# Designing a nanobody against Armadillo repeat-containing protein 8

The target was Armadillo repeat-containing protein 8 from Pyramimonas obovata, possibly a single domain of it. The site comprised a loop near the N-terminus and the neighbouring helices.

Target sequence: MQQNPIALQAPVEPLVKLLRTGDVEEKSYAARALRSLAGNPSEKVAIVRAGAVDPLLELLRTADAPGKAAAAGALGSLIGNNASRGIIARAGAVDPLTQLTRTGNTMGRACATKALVHLNAPHHVK

Starting nanobody: QVQLVESGGGLVQAGGSLRLSCAASGSISKFFAMGWYRQAPGKQRELVAAIYPFVGTNYADSVKGRFTLSRDNAKNTVYLQMNSLKPEDTAVYYCNVLFEGLYWGQGTQVTVSS

Predicted complex (target, then binder):
Amino acid sequence: MQQNPIALQAPVEPLVKLLRTGDVEEKSYAARALRSLAGNPSEKVAIVRAGAVDPLLELLRTADAPGKAAAAGALGSLIGNNASRGIIARAGAVDPLTQLTRTGNTMGRACATKALVHLNAPHHVK
Amino acid sequence: QVQLVESGGGLVQAGGSLRLSCAASGSISKFFAMGWYRQAPGKQRELVAAIYPFVGTNYADSVKGRFTLSRDNAKNTVYLQMNSLKPEDTAVYYCNVLFEGLYWGQGTQVTVSS
Repeated sequence: MQQNPIALQAPVEPLVKLLRTGDVEEKSYAARALRSLAGNPSEKVAIVRAGAVDPLLELLRTADAPGKAAAAGALGSLIGNNASRGIIARAGAVDPLTQLTRTGNTMGRACATKALVHLNAPHHVK
Repeated sequence: QVQLVESGGGLVQAGGSLRLSCAASGSISKFFAMGWYRQAPGKQRELVAAIYPFVGTNYADSVKGRFTLSRDNAKNTVYLQMNSLKPEDTAVYYCNVLFEGLYWGQGTQVTVSS
């Protein structure tokens, strides 16, 4: 009668630190890792509480195309509850996500569109 | 899907050493995190050691200086070298990876006799 293993306690704080202070490759890695963790609803809360939203937005504004796609994907995964959605919108996510729908690589455009739908923001090509 | 196969557990006297291995069915260079947790009877599962590319290796305070986590990307294997073992290290040790999701091995028993 072996019990199922308990879910991995994820390395949220170290990943958020890397997202703030790493180089371009390290920040992209951290964003992709946080996106993967955010597939678990309990991890979404921990990631937001660790302060990931602001450095993800900075990555979304300033990175190369793969980094922007990683940031958009992570943000989109975090928009799974009402508190996170509000926090991400108030932090200014709509404008850079909207720009990415027009200027991003294929993955970036897809991630940005999905994130905007979750933020309840219209996606328009003008 | 990732499959993980642990090996290297067993019975050892206090002060002894064991090396645990965790072989993955896919390329571990793509994993975001790899490591080991342990659970002793009647206790909660606890982190033993985890490696995060670009971040480094985290160890539980109770094992620092005695355990060493390493990986071999060519063999798709993560190792836990356990030295100076104590009876308190007795537990089921679980390999864990983060990739597209969280994956766990079935566990390997380590028993340290006094």

All structures and binding effects described here were predicted by computation, not measured at the bench. Numbering runs sequentially along each chain, without an antibody scheme. Substitutions were always in the binder and were made on the working design, meaning the best one up to that point.

## CDR1 and the surrounding loops

Design 1 combined F32V, F54N, V55N and L102I. Binder F32 had rested against target Y29, R32, A33 and S36, with a backbone hydrogen bond to Y29. F54 had touched target L18, E25, E26 and Y29, V55 had met L18, and L102 had grazed L8. The variant ranked lower and had no reliable pose. Lost hydrophobic surface was a plausible cause, though no single substitution could be blamed.

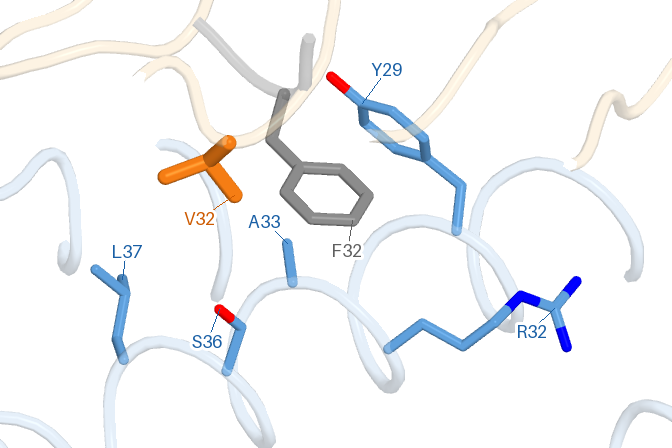
F32V beside target Y29, R32, A33, S36 and L37, with the old side chain gray, the new one orange and target residues blue. Throughout, dashed lines are the polar contacts of just the one model drawn; the text goes by what most predictions agree on, which may be fewer bonds.

Design 2 changed the same CDR1 phenylalanine alone, with F32R. Computed binding went down, and the binder could not be placed with confidence. A long, charged side chain probably suited this patch poorly, especially beside the target's own R32.

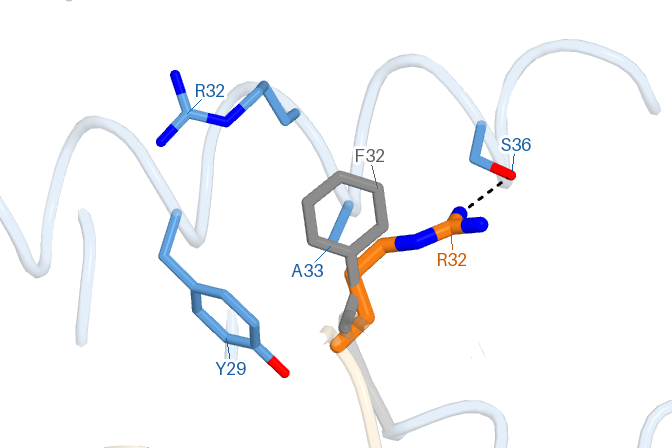
F32R with target Y29, R32, A33 and S36.

Design 3 carried F32V, P53I, F54H and E100K. Both phenylalanines and P53 had leaned on target Y29, while binder E100 had only brushed target S36. The predicted effect was negative. No dependable pose emerged, but disturbing so much of the packing around that tyrosine may have been costly.

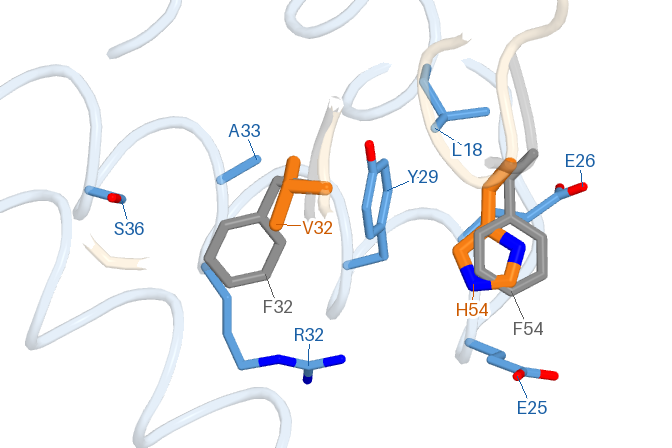
F32V and F54H laid onto the earlier pose, near target L18, E25, E26, Y29 and R32.

Design 4 made one CDR3 substitution, L102E, where the leucine had made glancing contact with target L8. It ranked higher and became the working design. The glutamate had no consistent partner on the target, so the contacts did not explain the gain.

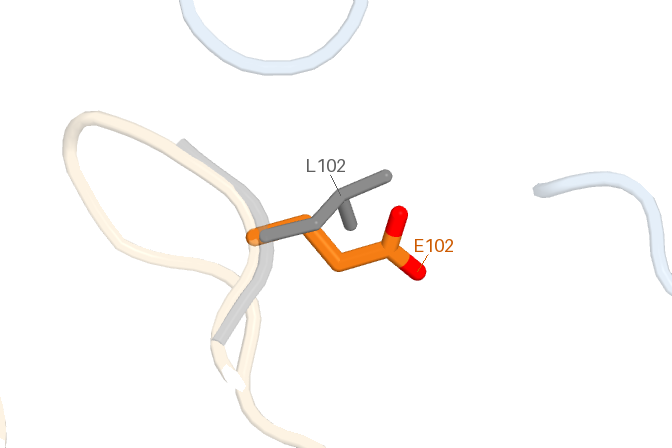
L102E with the old binder laid onto the new pose and no target residue close enough to draw.

## CDR2 and CDR3 near target P11, S36 and L37

Design 5 introduced P53W, V55W, N58V and L98F. In the working design, P53 had packed against target Y29 and formed a backbone hydrogen bond with it, and V55 had skimmed target P14, L15, L18 and Y29. N58 had lacked a steady contact, and L98 had sat on target S36 and L37. The variant was predicted to bind far more weakly, with no trustworthy pose. Three new aromatic side chains may have overcrowded the interface.

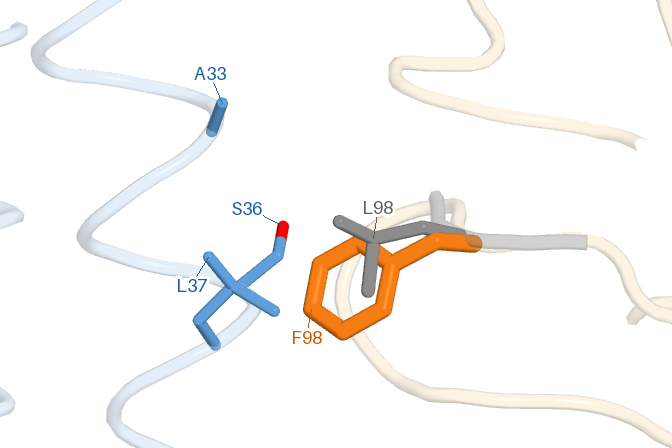
L98F laid onto the earlier pose, beside target A33, S36 and L37.

Design 6 was Y52G, at a CDR2 tyrosine that had lain against target P11. Computed binding fell sharply, and the pose became uncertain. Aromatic rings pack well on proline, so losing the ring was the likely cause, although glycine could also have loosened the loop.

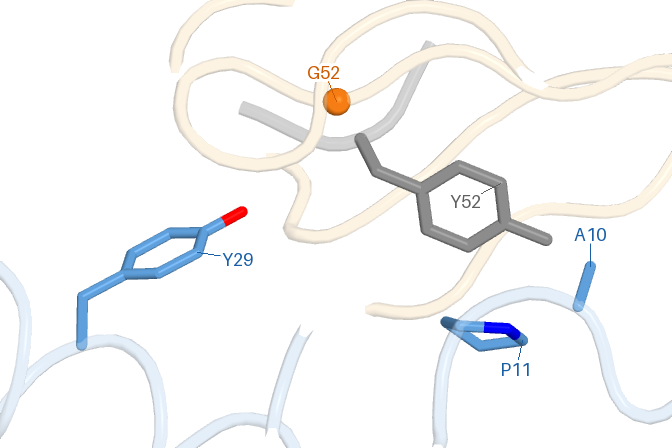
Y52G with target A10, P11 and Y29.

Design 7 brought together F32S, Y59V, L98P and E100L. Binder F32 had covered the patch around target Y29 and A33, L98 had met target S36 and L37, and E100 had grazed S36. Binder Y59 had no regular partner. This set ranked far lower and gave no convincing pose. It plausibly stripped packing from two loops at once, and proline may have distorted CDR3.

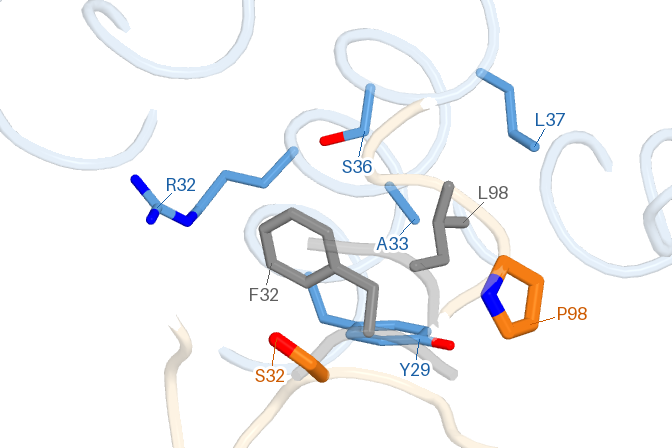
F32S and L98P laid onto the earlier pose, with target Y29, R32, A33, S36 and L37.

Design 8 paired L98V with E100D, shortening the leucine on target S36 and L37 and the glutamate near S36. The pair was expected to hurt. V98 hardly reached target S36 and no longer met L37, while D100 made no lasting contact. Reach therefore seemed to matter, though the two effects were not separated.

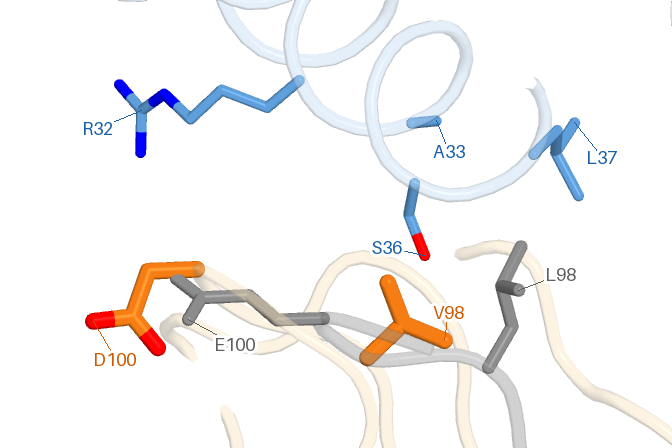
L98V and E100D beside target R32, A33, S36 and L37.

## The surface from target L8 to A33

Design 9 combined F32L and V55I. The phenylalanine had spanned target Y29, R32, A33 and S36, and the valine had sat loosely by target P14, L15, L18 and Y29. The variant was predicted to bind more tightly, and both substitutions were kept. In a shifted pose, L32 retained the backbone hydrogen bond and the packing on target Y29, R32 and A33, while I55 settled onto P14 and L15. Isoleucine's extra carbon may have improved the fit, but either substitution could have driven the gain.

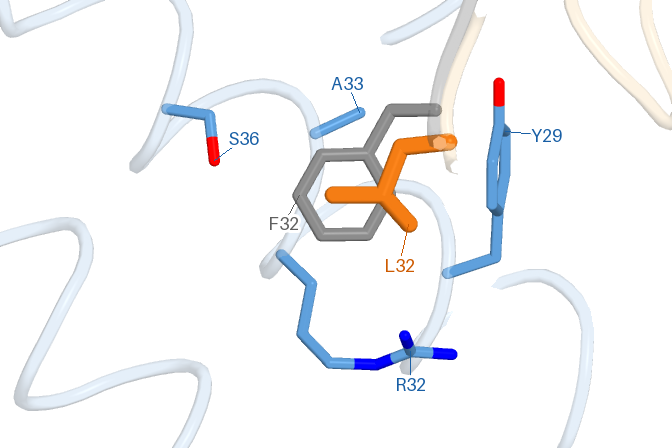
F32L with target Y29, R32, A33 and S36.

Design 10 was Y52W, at the tyrosine resting on target P11. Computed binding went up, and W52 joined the working design. The tryptophan kept target P11 and also reached A10 and L37. Its larger ring probably bridged the target's loop and helix, consistent with the heavy predicted loss for glycine.

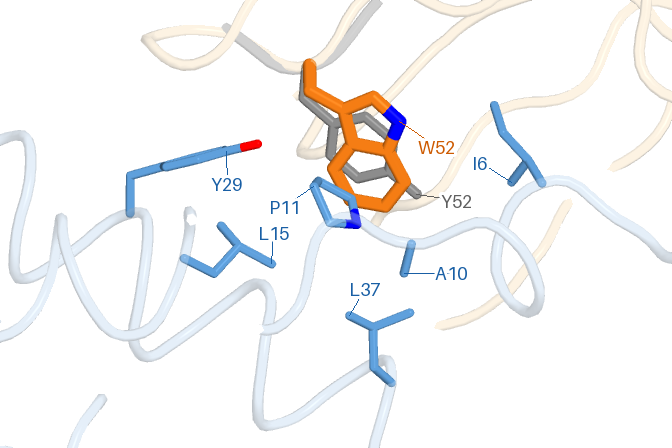
Y52W among target I6, A10, P11, L15, Y29 and L37.

Design 11 made F54L, where the ring had contacted target E25, E26 and Y29. The ranking was essentially unchanged, so the working design kept F54. Leucine held target E26 and Y29 but not E25. Elsewhere, binder W52 gained target L15 and binder L32 lost target A33. These shifts may have balanced out, and an aromatic ring seemed unnecessary at position 54.

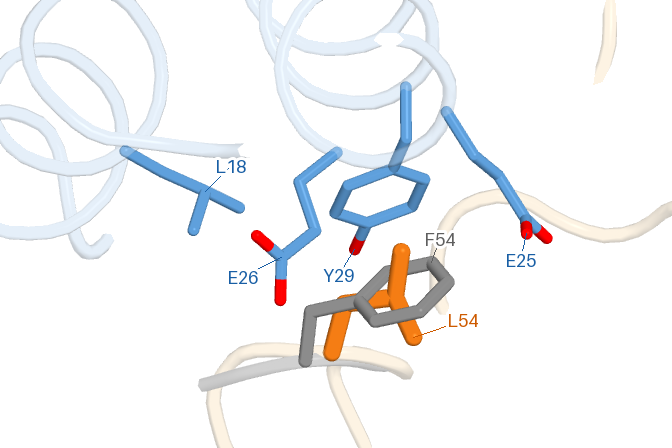
F54L beside target L18, E25, E26 and Y29.

Design 12 grouped F54L with I55L, N96M and F99Y. F54 had touched target E25, E26 and Y29, and I55 had covered target P11, P14 and L15. N96 had no stable contact at this stage, and F99 had a backbone hydrogen bond to target S36. The predicted effect was positive, and all four were carried forward.

L54 and Y99 preserved the old contacts, L55 added target L18, and M96 packed against target L8. Binder E102 and W104 also met that leucine, and W52 gained target L15, although P53 lost its hydrogen bond to target Y29. Since F54L alone had been neutral, fuller burial of the target's leucines was a reasonable explanation, without singling out one substitution.

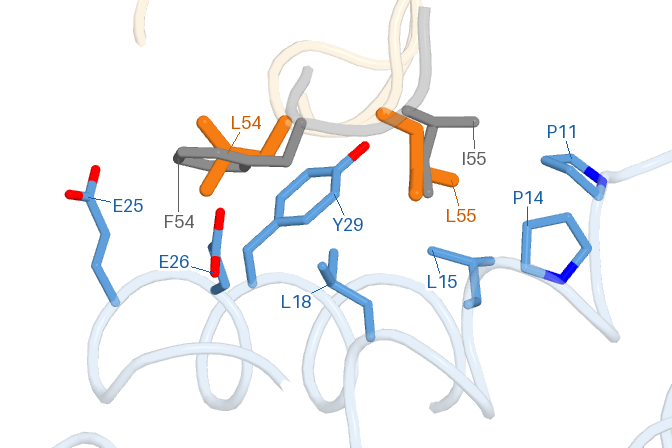
I55L and F54L with target P11, P14, L15, L18, E25, E26 and Y29.

## Around target Y29 and the Q9 loop

Design 13 was L32P, at the leucine lying on target Y29, R32 and A33. It ranked lower. Proline kept the backbone hydrogen bond to target Y29 but stopped packing against it, and the backbone bond to target S36 passed from binder Y99 to E100. The short, rigid residue probably could not cover the tyrosine as leucine and phenylalanine had.

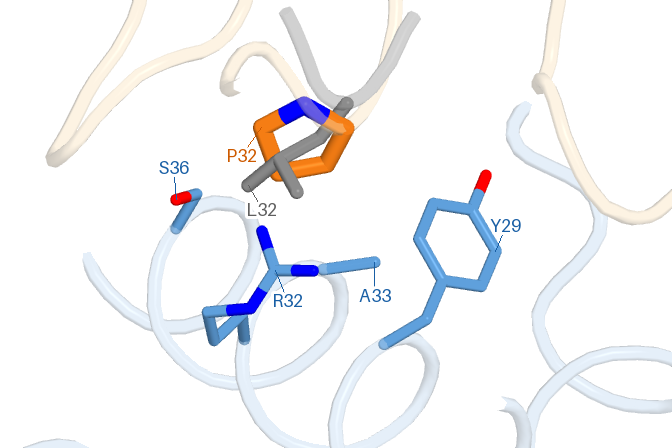
L32P beside target Y29, R32, A33 and S36.

Design 14 introduced N58K, at a CDR2 position with no persistent target contact. Computed binding stayed about level, and the substitution was not kept. The lysine formed a hydrogen bond to the backbone of target Q9, perhaps gaining too little to outweigh the cost of ordering a flexible side chain and displacing water.

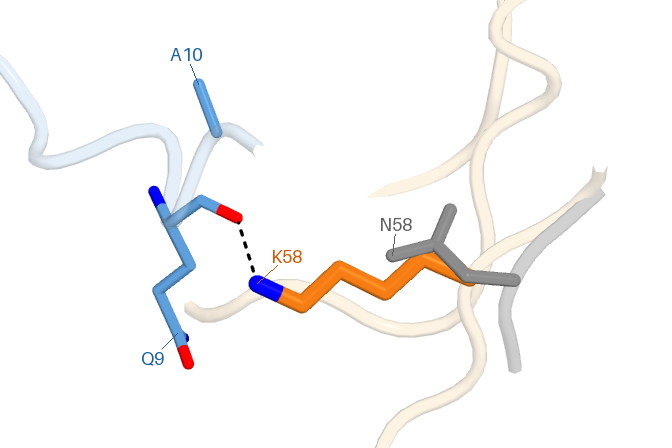
N58K with target Q9 and A10.

Design 15 paired L32S with W52L. L32 had packed against target Y29, R32 and A33, and W52 against target A10, P11, L15 and L37. The pair was expected to hurt badly, and no reliable pose was found. Shrinking both side chains likely removed much of the central nonpolar contact.

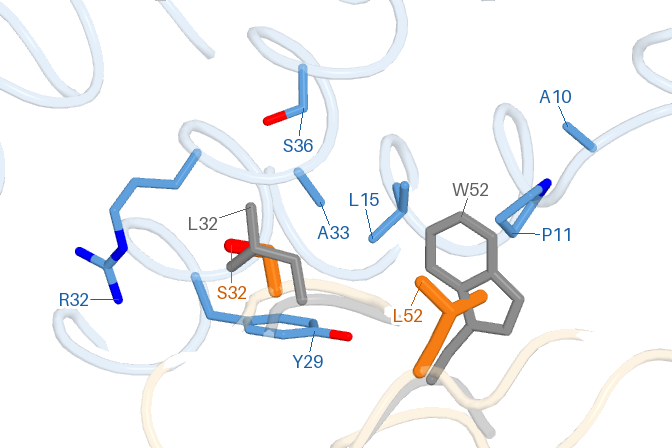
W52L and L32S near target A10, P11, L15, Y29, R32 and A33.

Design 16 carried W52L, L55H, L98F and G101S. W52 had linked target A10, P11, L15 and L37, and L55 had covered target P11, P14, L15 and L18. L98 had met target S36 and L37, with G101 just brushing S36. The variant was predicted to bind far more weakly and could not be positioned confidently. Lost ring surface, added polarity at 55 and crowding at 98 could each have contributed.

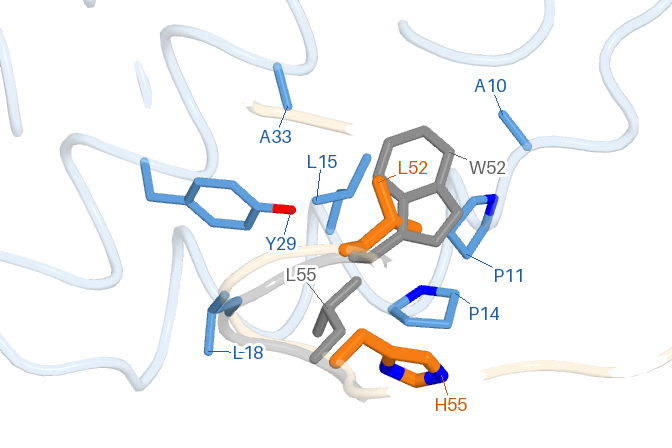
W52L and L55H laid onto the earlier pose, near target A10, P11, P14, L15 and L18.

## The whole interface

Design 12 was the best overall and ranked far above the start. It contained F32L, Y52W, F54L, V55L, N96M, F99Y and L102E, and its interface was predicted with confidence.

Final nanobody: QVQLVESGGGLVQAGGSLRLSCAASGSISKFLAMGWYRQAPGKQRELVAAIWPLLGTNYADSVKGRFTLSRDNAKNTVYLQMNSLKPEDTAVYYCMVLYEGEYWGQGTQVTVSS

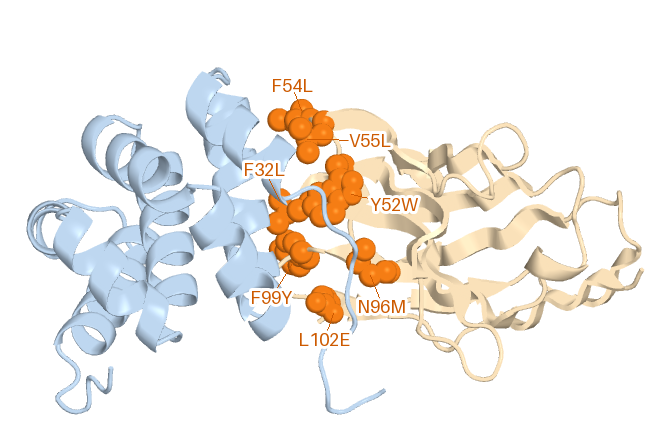
The final complex, with the target pale blue, the binder pale orange and side chains that differ from the start as orange spheres.

The predictions favored a well-fitted hydrophobic surface. The clearest preference was for a large aromatic at binder position 52, ideally tryptophan, between target P11 and L37. Position 32 did best with leucine or phenylalanine covering target Y29, and either residue served at 54. The higher-ranking designs also had isoleucine or leucine at 55 against target P14 and L15, and leucine at 98 on target S36 and L37. The best added methionine at 96 on target L8. Evidence for those three positions came only from combined substitutions.

At the edge, glutamate was favored over leucine at 102, and in the final model it hydrogen-bonded to target N40. Framework residues Y37, L47 and W104 held the target's L8 and Q9 loop but were never varied, while an added hydrogen bond from position 58 brought no clear predicted benefit. The predictions argued against glycine at 52 and arginine or proline at 32. Less directly, they disfavored small or polar replacements in the hydrophobic centre and any of the tested departures from leucine at 98.